A lysine on one strand of the target, flanked by valines and a nearby tyrosine, gave the site its most distinctive feature: a positive charge beside a nonpolar patch. The target was cytochrome-b5 reductase from Pentapetalae, possibly a single domain of it, and the binder was a 69-residue minibinder. All interfaces were generated by a model and scored to predict binding, so neither structures nor outcomes were measured.

Target sequence: NVPNTPCVFLGCLDPEKFKDFKLVKRTQLSHNVAKFKFALPTPTSVLGLPIGQHISCRGKDSLNEDVVKPYTPTTLDSDVGYFELVIKMYPQGRMSQHFQVMCEGDYLAVKGPK

Starting binder: SEEEEEEESEVEKEIKEILIRVLKRIFKRNPYLRKKYGLDSDDDEEIDIFLRNMSIEILLDILNQIYID

This is the structural model for those sequences.
Amino acid sequence: NVPNTPCVFLGCLDPEKFKDFKLVKRTQLSHNVAKFKFALPTPTSVLGLPIGQHISCRGKDSLNEDVVKPYTPTTLDSDVGYFELVIKMYPQGRMSQHFQVMCEGDYLAVKGPK
Amino acid sequence: SEEEEEEESEVEKEIKEILIRVLKRIFKRNPYLRKKYGLDSDDDEEIDIFLRNMSIEILLDILNQIYID
Repeated sequence: NVPNTPCVFLGCLDPEKFKDFKLVKRTQLSHNVAKFKFALPTPTSVLGLPIGQHISCRGKDSLNEDVVKPYTPTTLDSDVGYFELVIKMYPQGRMSQHFQVMCEGDYLAVKGPK
Repeated sequence: SEEEEEEESEVEKEIKEILIRVLKRIFKRNPYLRKKYGLDSDDDEEIDIFLRNMSIEILLDILNQIYID
């Protein structure tokens, strides 16, 4: 039996706590789909998300109430230093309301993997 | 312009490939989900072809529905 040595994970995520990641670029792909690029703490950091799993993102809806929704990044751990979300905006989606108003320099609270 | 459109097309292709990889892994593990979308088997190529026929927007809709369900 391998001793309880944790897998050496250079990942930035915490499955128990939300961490803030800075939005560094927003790219509109269509009228209702946009790509959001978030910086990791260092240029060599990895997010630490196994393919097929997801992250939980926390934001504020239009009533300034907390909302949490799962998302799957469109980047892999081989994309060091950042992660990206490609997000379809649903007109009445509460988390969509959060992303709609995010500007570069704003932070997104992220927890995972899950 | 043509250069920007070409660059966006390449970016869109990369995004779609990753979405297909993610969804294929989920579909292979979830027979109920496969049945929901009319797929009879966990055959990698069958699922791949099904997903490749969809736009990024529809692939995102599928992911969103999976997380709601």

That lysine, K88, met E57, L60 and D61 of the binder's fourth helix. Farther along the binder, N64 reached target K69 and Y90, and the loop residue Y67 lay against target H54, P70 and Y71. The binder's first helix ran across target V86, T74, T72 and I51. Each trial altered the best design so far, called the incumbent.

Trial 1 made L60->N and D61->N in the fourth helix. L60 had rested on target V33, V86 and K88, while D61 had formed a salt bridge with K88 and a hydrogen bond with Y90. The predicted outcome, relative to the incumbent, was a large loss. The variant could not be placed reliably, plausibly because a nonpolar contact and a complementary charge had disappeared together.

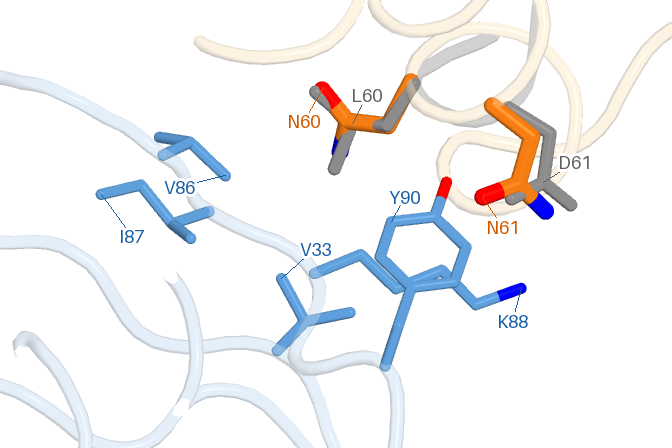
L60->N and D61->N on the earlier pose near target V33, V86, K88 and Y90, with old side chains gray, new ones orange and target residues blue. Here and below, any dashes link polar atoms that lie close in one sampled model; the text goes by what most predictions agree on, which may be fewer bonds.

Trial 2 combined R25->V in the first helix with Y67->F. R25 had touched target I51 and hydrogen-bonded to its backbone, and Y67 had hydrogen-bonded to target T72. The pair was predicted to make the binder bind about the same, and was not kept. In a shifted pose, V25 still met I51, and F67 retained target H54 and P70 but lost Y71 and T72. Neither hydrogen bond appeared essential.

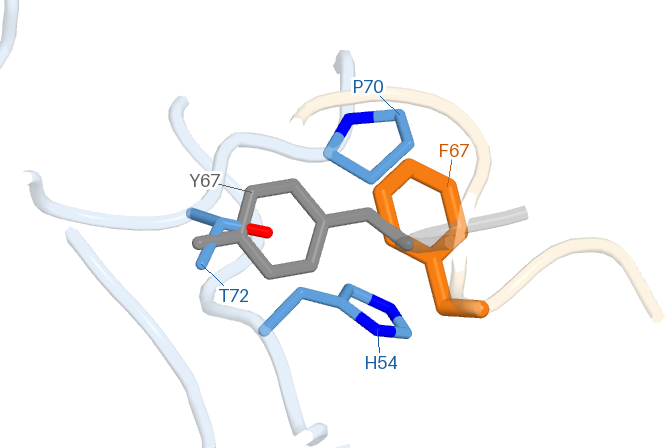
Y67->F near target H54, P70 and T72, with the old binder laid onto the new pose.

Trial 3 introduced I15->W and R29->H in the first helix, where I15 had contacted target V86 and R29 had grazed target G52. By the model's reckoning, this was a far weaker binder than the incumbent. No dependable pose emerged. The indole may have been too bulky for the space beside V86, although its effect was not isolated.

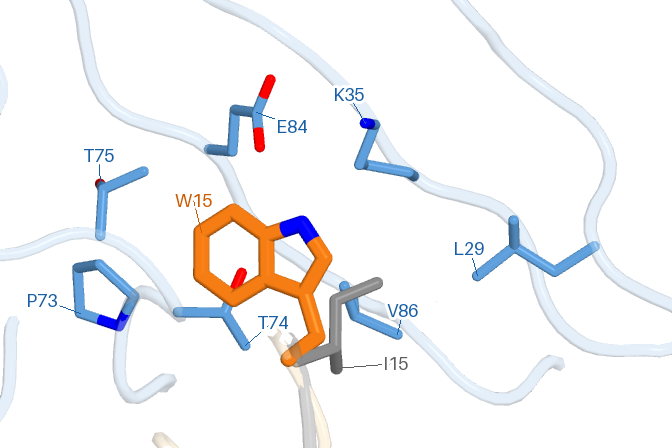
I15->W on the earlier pose, among target L29, K35, T74 and V86.

Trial 4 shortened two side chains with I26->V and N64->S. I26, in the first helix, had only brushed target G52, whereas N64 had hydrogen-bonded to target K69 and leaned on Y90. With these changes, predicted binding weakened sharply, and the model settled on no clear arrangement. Serine may have lacked the reach of asparagine, but the smaller residue at 26 could also have contributed.

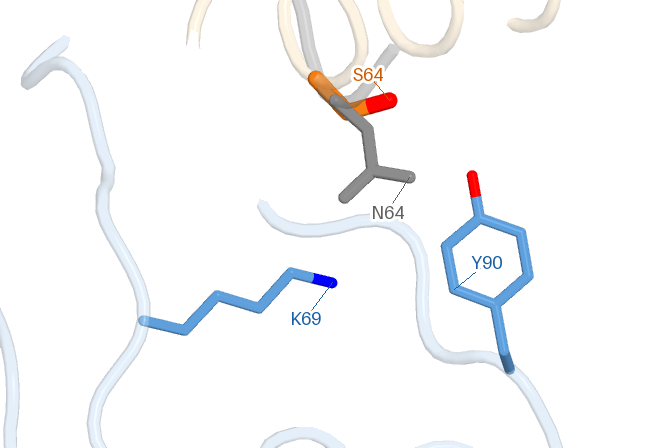
N64->S beside target K69 and Y90.

Trial 5 made L19->A and R25->A in the first helix, replacing residues that had contacted target T74 and I51, respectively. The computed affinity trailed the incumbent's by a wide margin. The binding geometry became uncertain, perhaps because two methyl groups left the helix too little surface to rest on the target's loops.

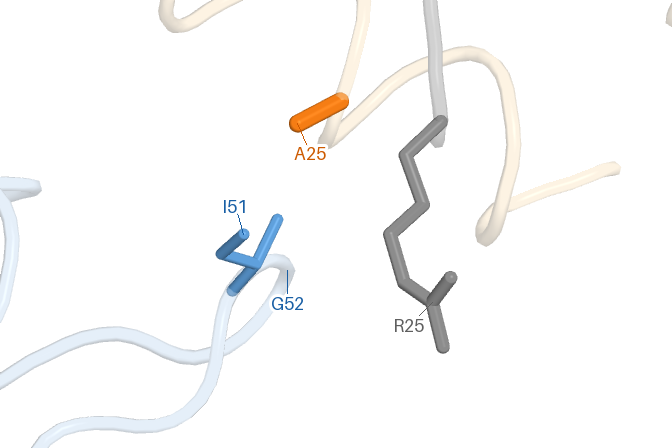
R25->A beside target I51 and G52.

Trial 6 placed I56->K and E57->D in the fourth helix. I56 had skimmed target V86, and E57 had formed a salt bridge with target K88. Introducing the pair greatly lowered predicted affinity and left no trustworthy pose. A new positive charge close to nonpolar V86 and cationic K88 was a plausible cause.

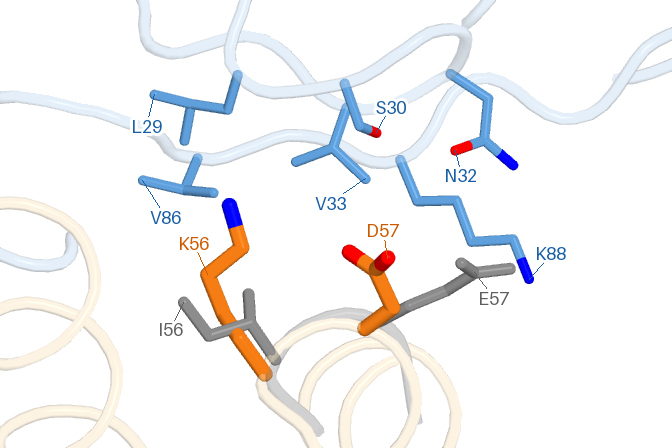
E57->D and I56->K on the earlier pose, near target N32, V33, V86 and K88.

Trial 7 paired I15->Q with I18->L in the first helix, where the isoleucines had touched target V86 and T74, respectively. Against the incumbent, the modelled outcome was a heavy loss. The complex could not be predicted with confidence. A polar amide may have suited V86 poorly, or leucine's different branching may have fitted badly at T74.

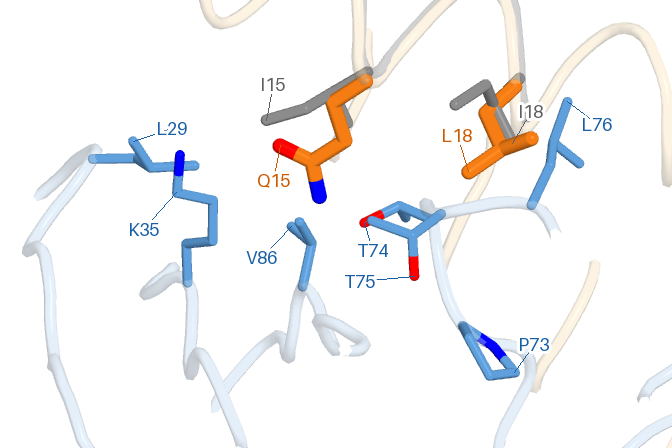
I15->Q and I18->L on the earlier pose, near target L29, T74 and V86.

Trial 8 replaced two first-helix valines through V11->E and V22->Q. V11 had scarcely reached target K35, and V22 had sat against target I51 and T72. The changes made the binder bind better in the prediction, and both were carried forward. E11 formed a salt bridge with K35 and touched target L29, while Q22 hydrogen-bonded to the backbone of target P73. Binder L19 lost its contact with T74. The longer polar side chains probably reached partners that valine could not use, though their shares of the gain were unresolved.

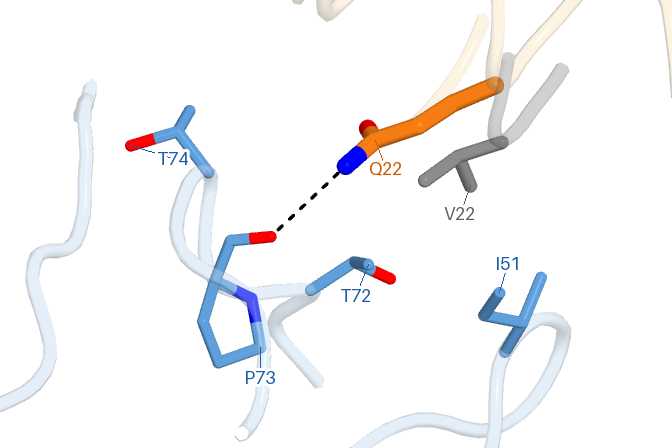
V22->Q among target I51, T72, P73 and T74.

Trial 9 altered charges with R25->E and E57->Q. In the new incumbent, R25 had lain against target I51 and E57 against target K88. The model judged the variant a weaker binder. E25 only grazed target G52, whereas Q57 stayed on K88 and hydrogen-bonded to it and to target N32. The added bonds apparently did not offset losing the I51 contact, the negative charge near K88, or both.

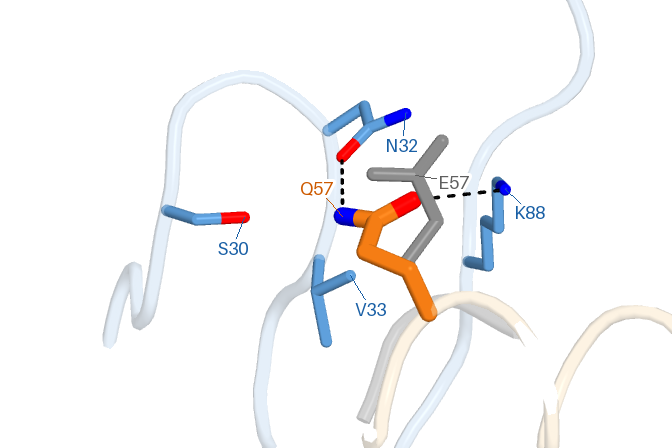
E57->Q near target N32, V33 and K88.

Trial 10 combined I15->T with the reversion Q22->V. I15 had contacted target L29 and V86, and Q22 had bonded to the target backbone at P73. Once these changes were introduced, predicted binding weakened. T15 kept the same neighbours and binder E11 gained packing against target K35, but V22 made only glancing contact with T72 and P73. This was consistent with a useful hydrogen bond at 22, although threonine's smaller nonpolar surface could also have mattered.

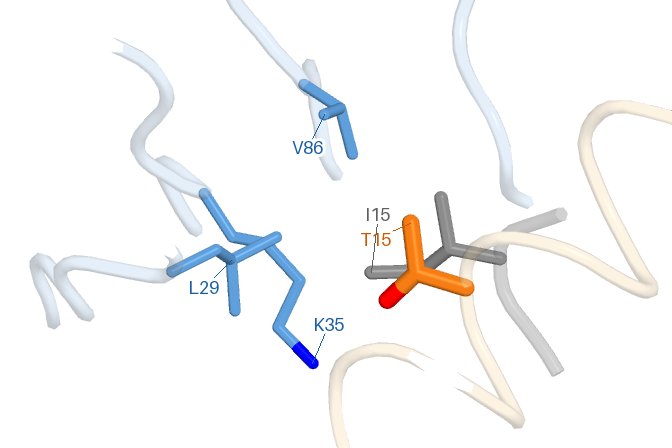
I15->T among target L29, K35 and V86.

Trial 11 made I18->L and E57->F, at positions that had touched target T74 and K88, respectively. The expected affinity fell far short of the incumbent's, and no reliable placement was found. Phenylalanine put an uncharged ring where an acid had faced the lysine, a possible mismatch, but the leucine could equally have been responsible.

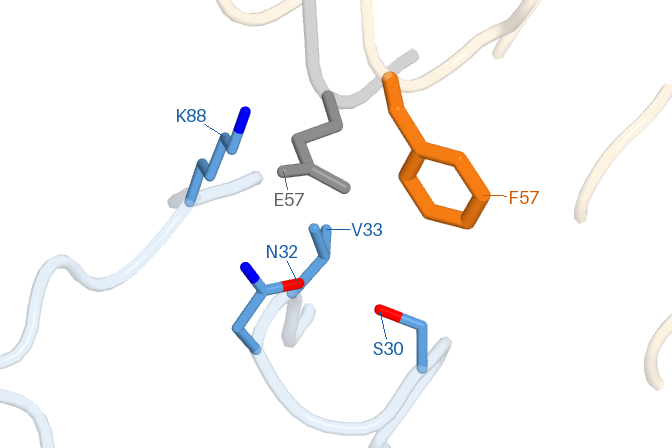
E57->F near target S30, N32, V33 and K88.

Trial 12 introduced D61->I and Y67->W. D61 had paired with target K88 and hydrogen-bonded to Y90, while Y67 had met target H54, P70 and T72. The changes steeply lowered modelled affinity, leaving the pose undetermined. As in trial 1, removing the aspartate may have cost an important salt bridge, and tryptophan may also have crowded its site.

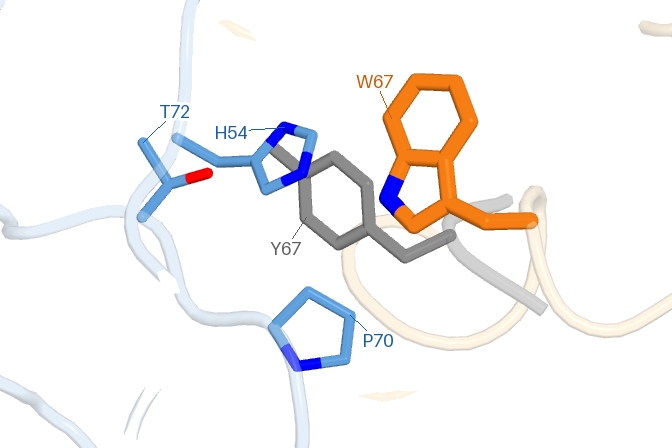
Y67->W on the earlier pose, beside target H54, P70 and T72.

Trial 13 joined I18->L to L60->Y. I18 had rested on target T74, and L60 on target V33, V86 and K88. The predicted result was a large loss against the incumbent. No convincing complex formed in the model, and tyrosine may have been too large for the valine patch. Each of the three variants with I18->L had fared badly, which cast suspicion on that change without isolating it.

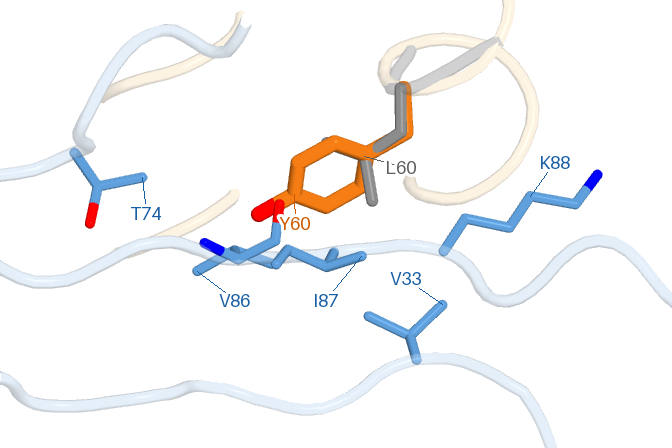
L60->Y on the earlier pose, near target V33, V86 and K88.

Trial 14 made N64->I and Y67->H, replacing residues that had hydrogen-bonded to target K69 and T72, respectively. The pair was computed to make the binder bind far worse. I64 kept only a marginal contact with target Y90, and H67 held target H54 and P70 but lost T72. Giving up both polar links at once probably loosened this end of the interface.

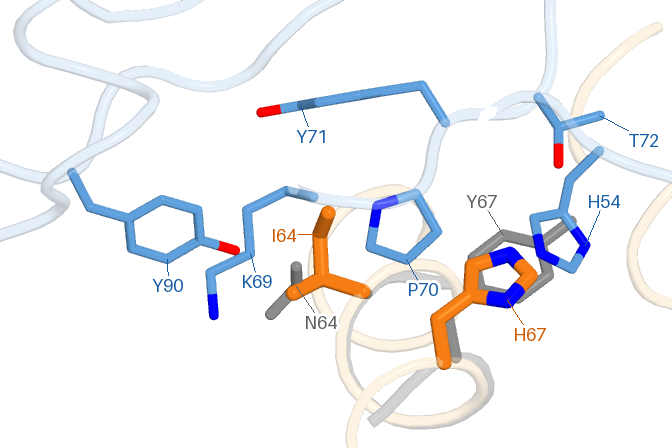
Y67->H and N64->I near target H54, K69, P70, T72 and Y90.

Trial 15 combined I18->A and R25->V, at first-helix positions that had contacted target T74 and I51. By the model's estimate, the variant was a stronger binder, and it became the incumbent. A18 still touched T74, and V25 met both I51 and G52. Binder L19 regained T74, while binder R21 settled against target I51 and L76. Smaller side chains may have let the helix seat more closely. R25->V had brought no gain in trial 2, so either the alanine or the altered background probably mattered.

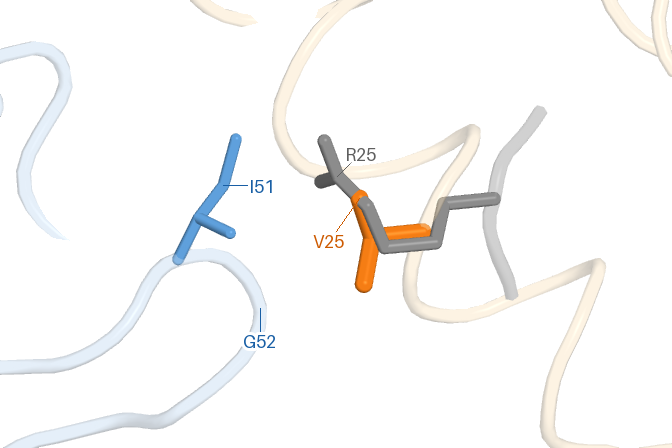
R25->V beside target I51 and G52.

Trial 16 introduced L60->A and I68->S. L60 had covered target V33, V86 and K88, whereas I68, in the binder's terminal loop, had made no lasting contact. With the pair in place, predicted binding improved, and both changes were retained. A60 only brushed V86 and K88, and S68 hydrogen-bonded to target K69. Binder I15 gained target K35, L19 gained V86, and Q22 bonded to the target backbone at T75. Binder V25 lost target G52, and N64 lost its earlier links to K69 and Y90. The gain may have come from the serine's bond, from repacking around the smaller alanine, or from both.

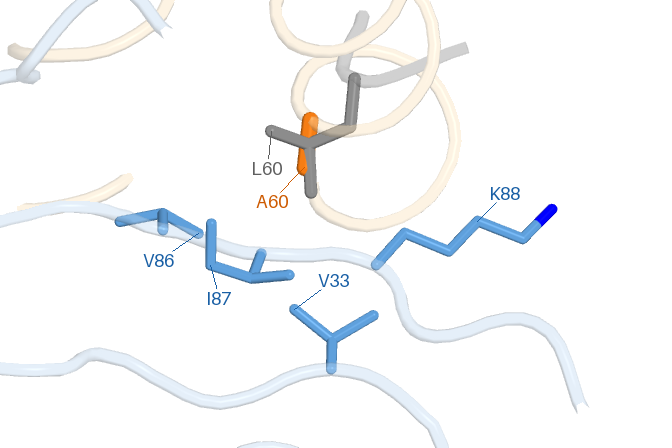
L60->A near target V33, V86 and K88.

Trial 17 made two loop changes, E3->P and Y67->F. E3 had lacked any stable target contact, while Y67 had touched target H54 and P70 and bonded to the backbone of G52. The computed affinity roughly equalled that of the incumbent, which stayed. P3 remained off the interface and F67 kept H54 and P70, suggesting that the ring mattered more than its hydroxyl.

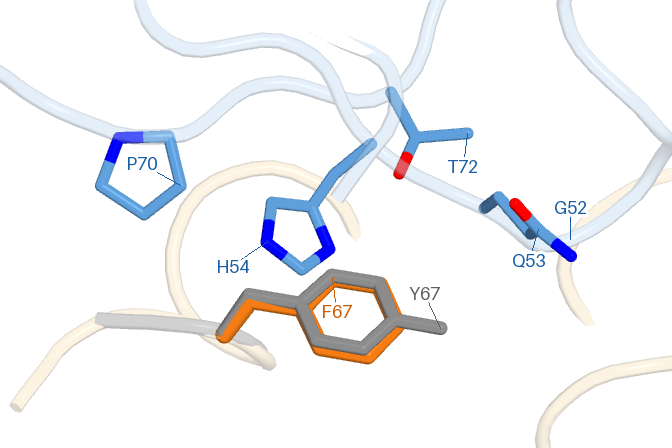
Y67->F near target G52, H54 and P70.

Trial 18 paired E57->D with Y67->F. E57 had hydrogen-bonded to target N32, touched V33 and formed a salt bridge with K88, and Y67 had the contacts just described. Introducing the changes left predicted affinity about level, and neither was adopted. D57 lost N32 and V33 but kept the salt bridge, while F67 again lay on H54 and P70. Charge thus seemed more important than length at 57, pointing to I56->K as the likelier problem in trial 6, albeit in a different background.

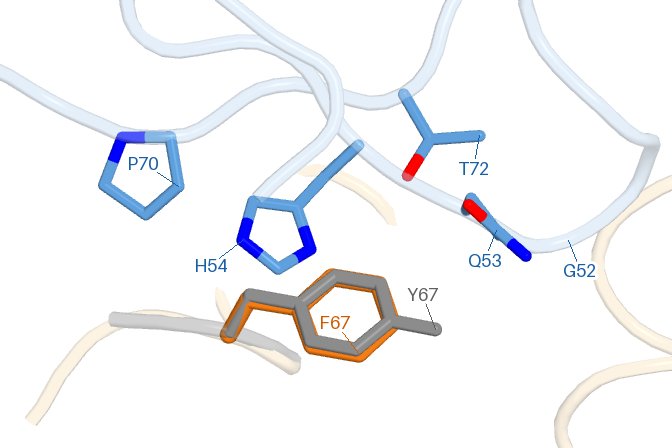
Y67->F with target G52, Q53, H54, P70 and T72.

Trial 19 made R29->N in the first helix and Q65->N in the fourth. R29 had bonded to the backbone of target I51, and Q65 had lightly touched target K69 and Y90. The predicted outcome was a wash, so the incumbent stood. N29 had no persistent contact, while N65 hydrogen-bonded to Y90. One bond may have compensated for the other, or both may have counted for little.

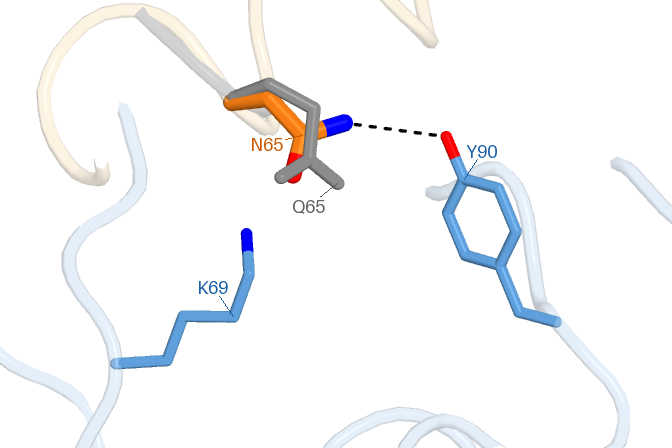
Q65->N beside target K69 and Y90.

The best design was the one from trial 16, carrying V11->E, I18->A, V22->Q, R25->V, L60->A and I68->S. It was predicted to bind far better than the starting design, and its interface was modelled with confidence.

Final binder: SEEEEEEESEEEKEIKEALIRQLKVIFKRNPYLRKKYGLDSDDDEEIDIFLRNMSIEILADILNQIYSD

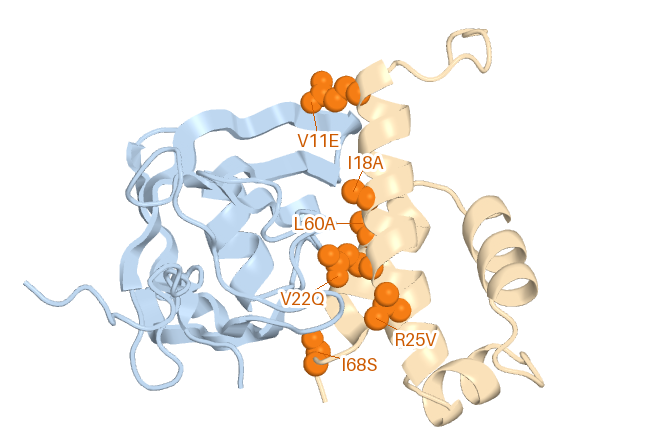
The whole final complex, with the target pale blue, the binder pale orange and side chains that differ from the start as orange spheres.

Overall, the predictions favored acids facing the target's lysines, with binder E11 at K35, and D61 plus either acid at 57 around K88. Along the binder's first helix, they favored aliphatic residues at 15 and 19 against target V86 and T74, alanine at 18, and valine at 25 against target I51. Glutamine at 22 suited the target's loop backbone. Toward the binder's end, they favored alanine at 60, asparagine at 64, tyrosine or phenylalanine at 67 against target H54 and P70, and serine at 68 near target K69.

The predictions disfavored binders with tryptophan or polar residues at 15, leucine at 18, alanine at both 19 and 25, glutamate at 25, lysine at 56, or asparagine or tyrosine at 60. Variants that lost the acid at 57 or 61, replaced N64, or put tryptophan or histidine at 67 also fared worse. Because every trial changed two residues, these preferences were better supported as combinations than as rules for single positions.